# A minibinder for a Bacteroidota DNA-binding response regulator

Target sequence: MRPNFAGEKRKTVDIKVSIYEDNDALRESLTYLIKGSGLLRFAGAYSDCRAILENCESERPDVVLMDIDMPYLSGIDATRLVKDKYPEINVMMLTVMDDRDKIFDALRAGATGYLLKKVSAIQIIEAVTELANGGSPMSSEIARKVLEFFTAPSRKIKNDYCLSAREFDVLKRLVMGDSYKMIADHCCISIGTVCGHINSIYRKLAVNSKSEAVVKAIKEWLV

Starting binder sequence: SEEALRRVMIIFAISAFLTLAREKYGPLNQEQIFEAYEAAKRLVKKRGLKISEENFRRLFEAAL

Folding the sequences together gives this model.
Amino acid sequence: MRPNFAGEKRKTVDIKVSIYEDNDALRESLTYLIKGSGLLRFAGAYSDCRAILENCESERPDVVLMDIDMPYLSGIDATRLVKDKYPEINVMMLTVMDDRDKIFDALRAGATGYLLKKVSAIQIIEAVTELANGGSPMSSEIARKVLEFFTAPSRKIKNDYCLSAREFDVLKRLVMGDSYKMIADHCCISIGTVCGHINSIYRKLAVNSKSEAVVKAIKEWLV
Amino acid sequence: SEEALRRVMIIFAISAFLTLAREKYGPLNQEQIFEAYEAAKRLVKKRGLKISEENFRRLFEAAL
Repeated sequence: MRPNFAGEKRKTVDIKVSIYEDNDALRESLTYLIKGSGLLRFAGAYSDCRAILENCESERPDVVLMDIDMPYLSGIDATRLVKDKYPEINVMMLTVMDDRDKIFDALRAGATGYLLKKVSAIQIIEAVTELANGGSPMSSEIARKVLEFFTAPSRKIKNDYCLSAREFDVLKRLVMGDSYKMIADHCCISIGTVCGHINSIYRKLAVNSKSEAVVKAIKEWLV
Repeated sequence: SEEALRRVMIIFAISAFLTLAREKYGPLNQEQIFEAYEAAKRLVKKRGLKISEENFRRLFEAAL
């Protein structure tokens, strides 16, 4: 029986928003947009991220609008700090950066929305609302790049570590969460052989644990 | 942690499908939502991002 979903979510009101943007004119324009929206509440606006943990503690925003290219501390690094300490705070990137490495870096830091600065004021308000309601807003260009990752065949991924075909298969199974026994059964090899492949994978990736290997494989798009 | 990274990757896949579906159709009807649900689930499985049916449904519902 297929699931029956509710329709599109209703908008939440009274969403507190903090802004991190080093461009004075844009920061002021965003502040004015938030204050005038009727749906959003202004929490604060800052030209750098050095006090972000103190600001988040005192202001308790629901959403942080974060530029990547910030002085002193990048927006990606600031996002990581916020999500490590305040996982309930939603961080949306609002940036000119659209390359795959930046999108993935922001995702790994815990950003749950990613907009390009070229979007309209209405789109920013809609995205903030969507993010506060548990969504993950992104520009269509960003969404296409995210889907390219999910549709790409694994063999198109770079093999900078010289993993053998068998080692690649074993690593893929580790990422899927398979036990050594399950890997052995699937690959039609002994558990001892699986262990040998895993030791070789750890050496080639310069890691010391399954968790490190899996994280590195996902982070660097190895599988 | 690896579990946290898997969750974020799954959330982004769901949101990318919904974003492109909304770009194409505007507000989604029930059939379009179900098609996006099944398509996102298939791609998450294809990429080896292990998740229970129940947890995937919860993440998808949160993204709507």

The target is a DNA-binding response regulator from Bacteroidota, and the binder is a three-helix protein of 64 residues. Binder helix 1 lies along a largely hydrophobic surface that includes target Leu107, Met138, Val146, Leu147 and Phe150. Helices 2 and 3 meet the target's N-terminal loop around Pro3 and Phe5.

All structures and outcomes here are model predictions, and experiments might show otherwise. Each variant is compared with the working design, the best one so far.

## Helix 1 and the flanking helices

Q: Is the variant with A13I and A63E better, worse or the same as the starting design?

A: Better, by prediction, and it becomes the working design. In helix 1, Ile13 offers target Phe150 a larger hydrophobic partner than alanine does. In helix 3, Ala63 only grazes target Lys9, whereas Glu63 rests against target Gly135 and hydrogen-bonds to Ser136, though near the like charge of Glu130. This pair alone cannot show which change helps.

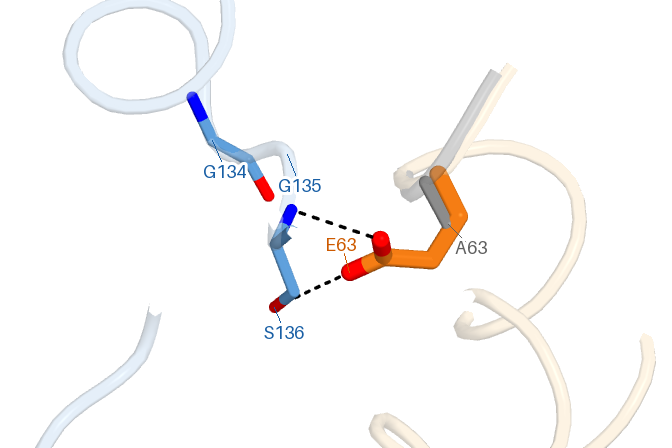
A63E beside target Gly134, Gly135 and Ser136, with the old side chain gray, the new one orange and target residues blue. Only one of the repeated predictions is pictured each time, with dashes for its possible hydrogen bonds; the discussion ignores those that don't recur across predictions.

Q: What effect do M9I and R47Y have on binding?

A: An unfavourable one: predicted binding suffers, and neither is kept. Met9 in helix 1 reaches target Phe150 and Ile218, while the shorter, branched isoleucine reaches only Phe150. In helix 2, Tyr47 keeps arginine's contact with Phe150 but lacks its hydrogen bond to the backbone of target Val223. Either loss could matter.

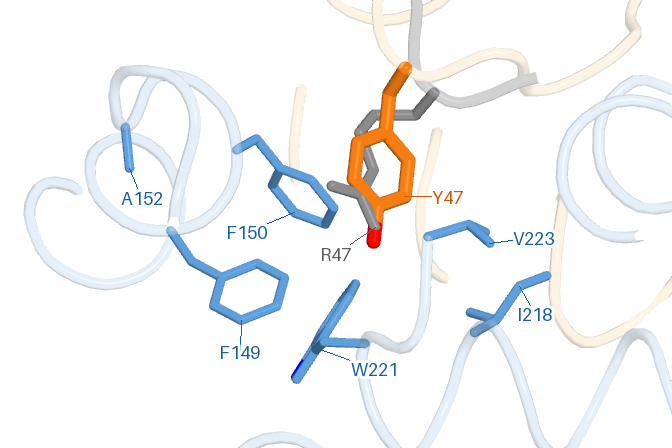
R47Y with target Phe150, Trp221 and Val223.

Q: Does binding get worse or better with L5F?

A: Neither, the model suggests, so Leu5 stays. At this site early in helix 1, both leucine and phenylalanine lie against target Arg108 and Ile218. The ring appears to fit without finding a new partner.

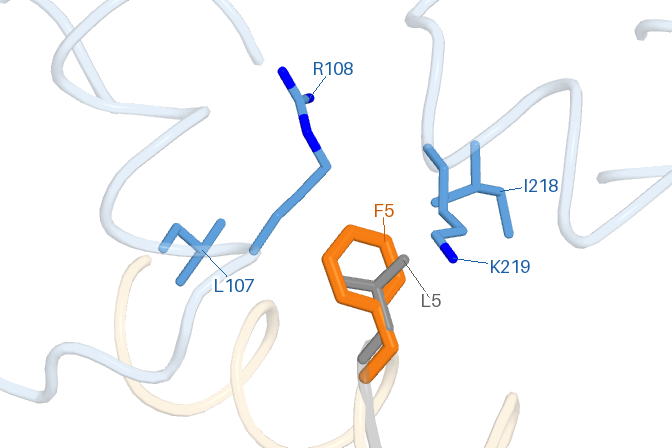
L5F with target Leu107, Arg108, Ile218 and Lys219.

Q: Does F34Q weaken or strengthen the binder's grip?

A: Neither: the predicted grip is essentially unchanged, and Phe34 remains. This helix 2 ring leans on target Arg2 and Pro3, while glutamine makes no lasting contact. The salt bridge from binder Glu31 to Arg2 also goes, suggesting that the tip of the target's loop contributes little.

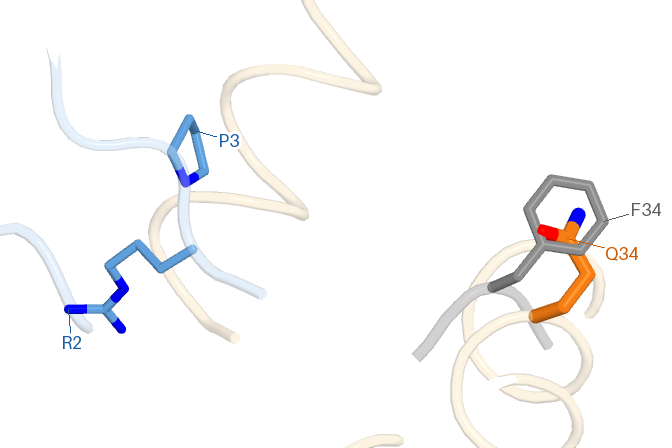
F34Q with target Arg2 and Pro3.

## The middle of helix 1

Q: With F12W and F17Y, is binding better, worse or the same?

A: It is predicted to be better, and both changes carry forward. Binder Phe12 touches target Leu107, Met138 and Val146; the broader tryptophan keeps these and extends to Ile103 and Tyr114. Binder Tyr17 lies on target Leu147 just as phenylalanine does. Fuller packing at position 12 is a plausible cause, though the pair leaves the credit undivided.

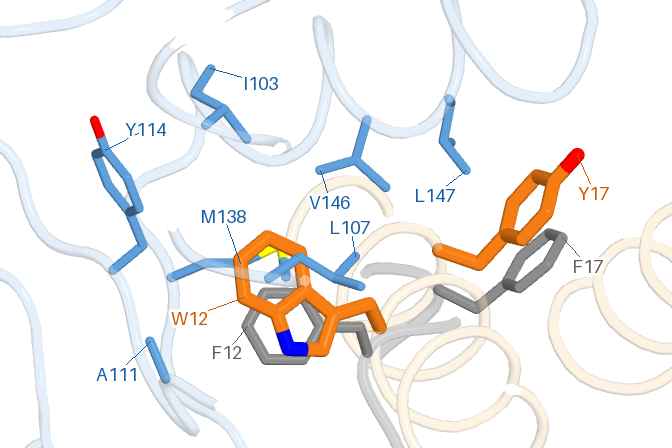
F12W and F17Y with target Ile103, Leu107, Tyr114, Met138, Val146 and Leu147.

Q: How do M9V and L28Q affect binding?

A: Unfavourably, in the model, so both are dropped. Binder Val9 still touches target Phe150, and position 28, in a binder loop, has no stable target contact as either leucine or glutamine. The contacts do not explain the decline. Valine, like isoleucine, branches next to the backbone and may suit this helical site less well than flexible methionine.

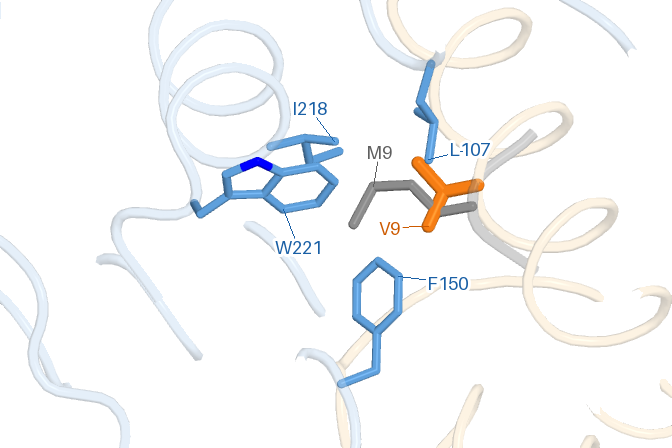
M9V with target Leu107, Phe150, Ile218 and Trp221.

Q: Is binding likely to get worse or better with S15G?

A: Better, as computed, and Gly15 joins the working design. Binder Ser15 hydrogen-bonds to the backbone of target Ser136, while glycine merely brushes Ser136 and Met138. However, binder Ala16 and Thr19 now meet Met138 as Trp12 leaves it, and binder Arg22 gains a salt bridge to target Glu8. Removing the side chain may let the helix settle more snugly, outweighing the lost hydrogen bond.

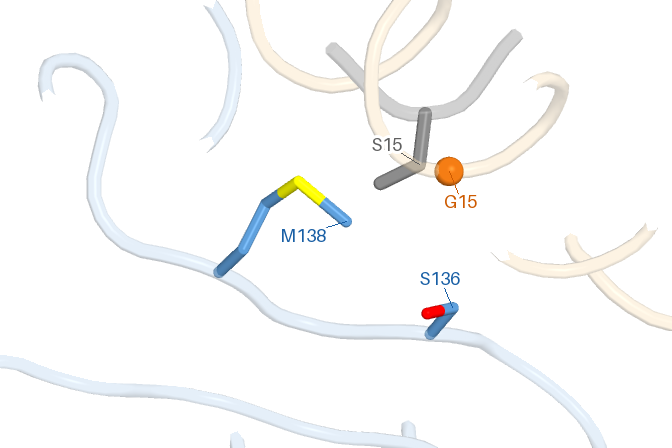
S15G with target Ser136 and Met138.

## The rim and the hydrophobic centre

Q: Does E63R loosen or tighten the hold on the target?

A: Neither: the modelled hold is about the same, so Glu63 stays. Glutamate hydrogen-bonds to the backbone of target Ser136, arginine to that of Gly134, and both touch Gly135. The charge reversal seems to trade one backbone interaction for a comparable one.

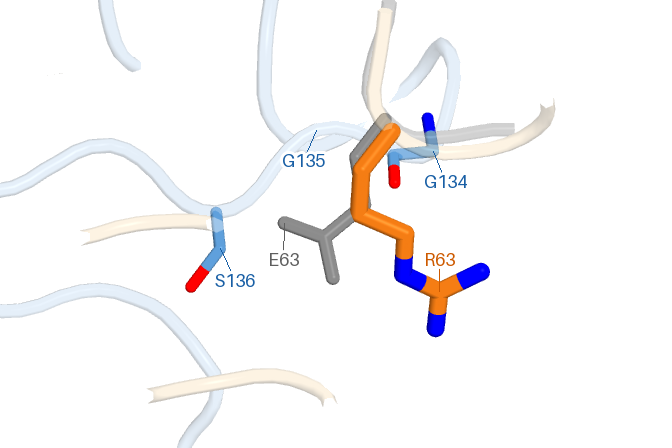
E63R with target Gly134, Gly135 and Ser136.

Q: Is the variant with A16G and E61H better, worse or the same as the working design?

A: About the same in predicted binding, and neither change is adopted. Binder Ala16 nestles among target Met138, Ala143, Val146 and Leu147, a patch that glycine only skims. In helix 3, His61 rests on target Phe5 as glutamate does. New contacts from binder Val8, Ile11 and Thr19 may offset the missing methyl group.

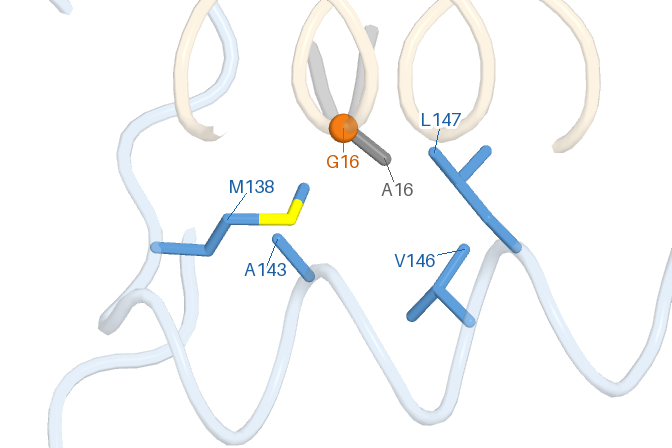
A16G with target Met138, Ala143, Val146 and Leu147.

Q: What is the effect of F34R on binding?

A: Neutral: computed binding is essentially unaltered, and Phe34 is retained. Arginine touches target Arg2 but gives up Pro3, and binder Glu31 loses its salt bridge to Arg2. As with glutamine, the result suggests that this edge position does not need a ring.

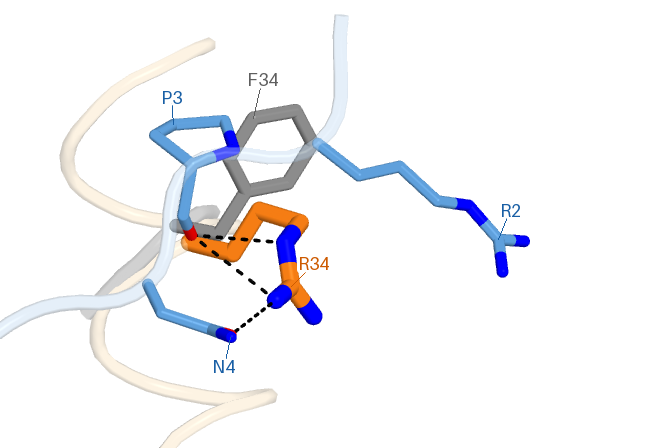
F34R with target Arg2, Pro3 and Asn4.

Q: Does W12M make binding worse or better?

A: Far worse, according to the prediction, so Trp12 stays. In the working design, its rings contact target Ile103, Leu107, Ala111, Tyr114 and Val146, and it hydrogen-bonds to the Ala111 backbone. Methionine retains only Leu107 and Val146, and binder Leu5 and Val8 lose contacts nearby. Being hydrophobic is apparently not enough: a slender chain neither fills this pocket nor supplies tryptophan's ring NH.

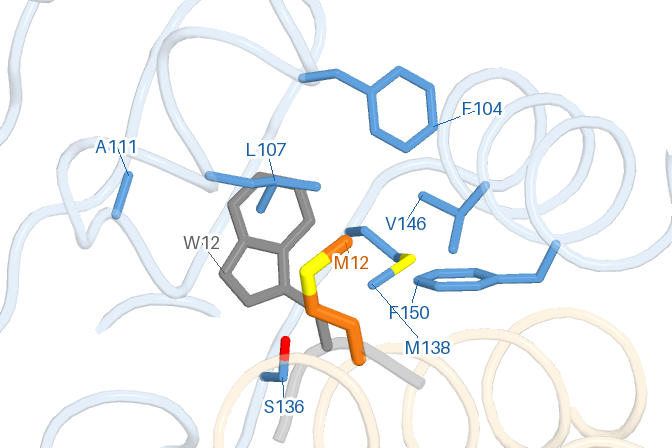
W12M with target Leu107, Ala111, Met138 and Val146.

Q: Is the grip weakened or strengthened by L28K?

A: Neither, as modelled, and Leu28 remains. In the working design, this loop residue now touches target Glu8 and hydrogen-bonds to it through its own backbone. Lysine forms no persistent contact despite its complementary charge, and the salt bridge from binder Arg22 to Glu8 disappears. Contacts with Glu8 therefore look dispensable.

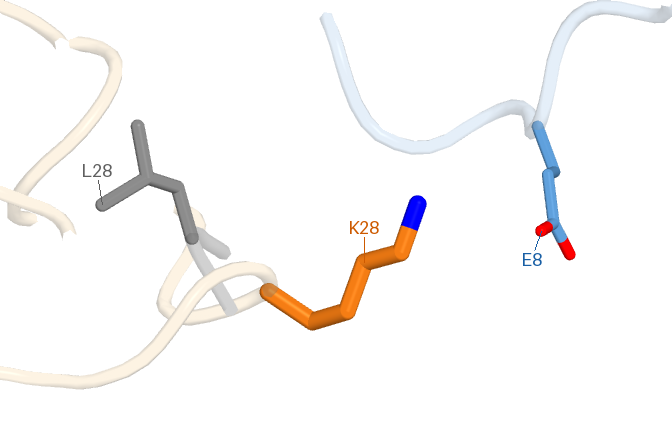
L28K with target Glu8.

Q: Does A16V leave binding better, worse or the same?

A: Worse, by prediction, so Ala16 stays. Valine touches the same target residues as alanine: Met138, Ala143, Val146 and Leu147. One helical turn away, however, binder Leu20 loses contact with target Arg144. Since glycine is tolerated in a paired variant, the likely problem is a bulky, branched side chain propping the helix away from the target.

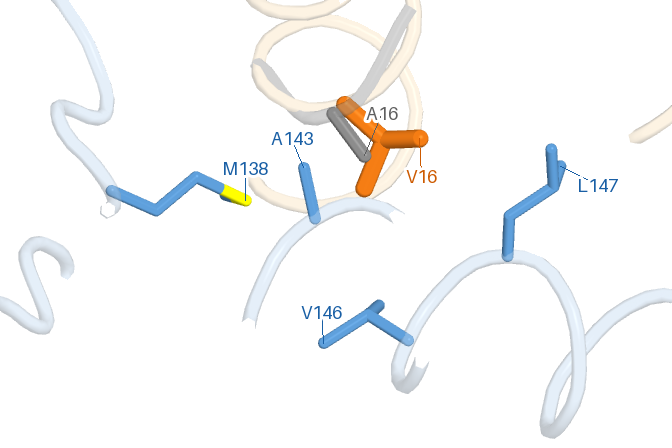
A16V with target Met138, Ala143, Val146 and Leu147.

## The ends of helices 2 and 3

Q: How does R47Y on its own affect binding?

A: The predicted effect is neutral, and Arg47 is kept. Tyrosine preserves the contact with target Phe150, while losing arginine's contact with Trp221 and its hydrogen bond to the Val223 backbone. This points to M9I as the likelier cause of the earlier pair's decline, although the working design has changed since then.

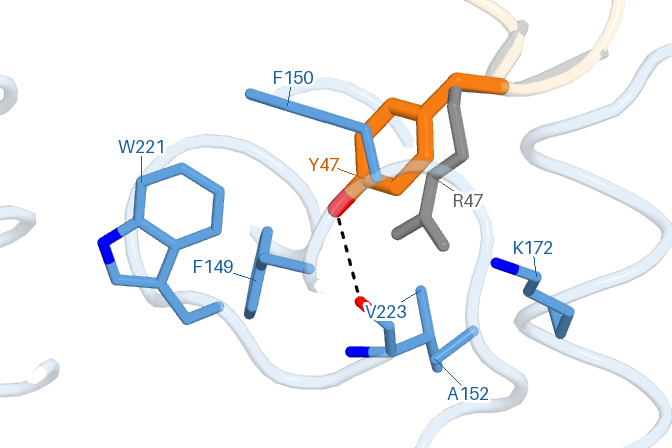
R47Y with target Phe150, Ala152, Trp221 and Val223.

Q: Does binding become worse or better with E63A?

A: Better, the model predicts, and the change is kept. Alanine gives up the hydrogen bond to the target Ser136 backbone and only lightly meets Glu130 and Gly135. Meanwhile, binder Ala62 gains contact with target Gly134, and binder Thr19 with target Ser140. A small, helix-friendly residue may sit here more easily than a long charged one of either sign. This return to the starting residue also suggests that A13I accounts for the first variant's gain.

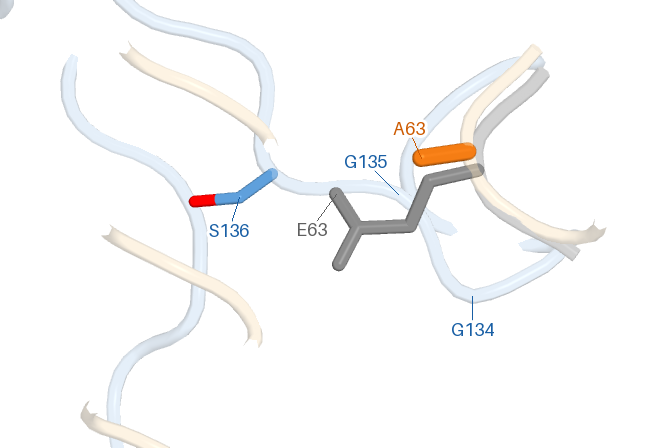
E63A with target Gly134, Gly135 and Ser136.

## The whole interface

This last variant is the best overall. It differs from the start by F12W, A13I, S15G and F17Y, ranks far better in predicted binding, and has a confidently modelled interface.

Final binder sequence: SEEALRRVMIIWIIGAYLTLAREKYGPLNQEQIFEAYEAAKRLVKKRGLKISEENFRRLFEAAL

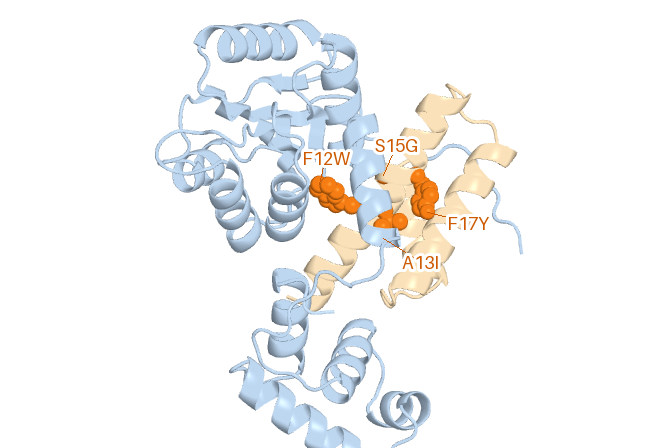
The final complex, with the target pale blue, the binder pale orange and side chains that differ from the start as orange spheres.

The predictions favour a binder whose first helix fits closely against the target's hydrophobic surface. The clearest preference is for tryptophan at binder position 12, filling the pocket lined by target Ile103, Leu107, Tyr114 and Val146 and hydrogen-bonding to the Ala111 backbone. Binder Met9 and Ile13 cover target Phe150, and binder Tyr17 meets target Leu147, though the evidence for these choices comes from paired changes.

Small side chains are favoured elsewhere on the binder: glycine at 15, and alanine at 16 and 63. Positions 5, 34, 47 and 61 appear to tolerate the replacements tried, as 28 does lysine, and several polar contacts at the rim can go at little predicted cost.

The choices to avoid, on these predictions, are methionine at 12, valine at 16, long charged residues at 63 and probably isoleucine or valine at 9. At positions 15 and 63, the model favours leaving room over keeping a hydrogen bond to target Ser136.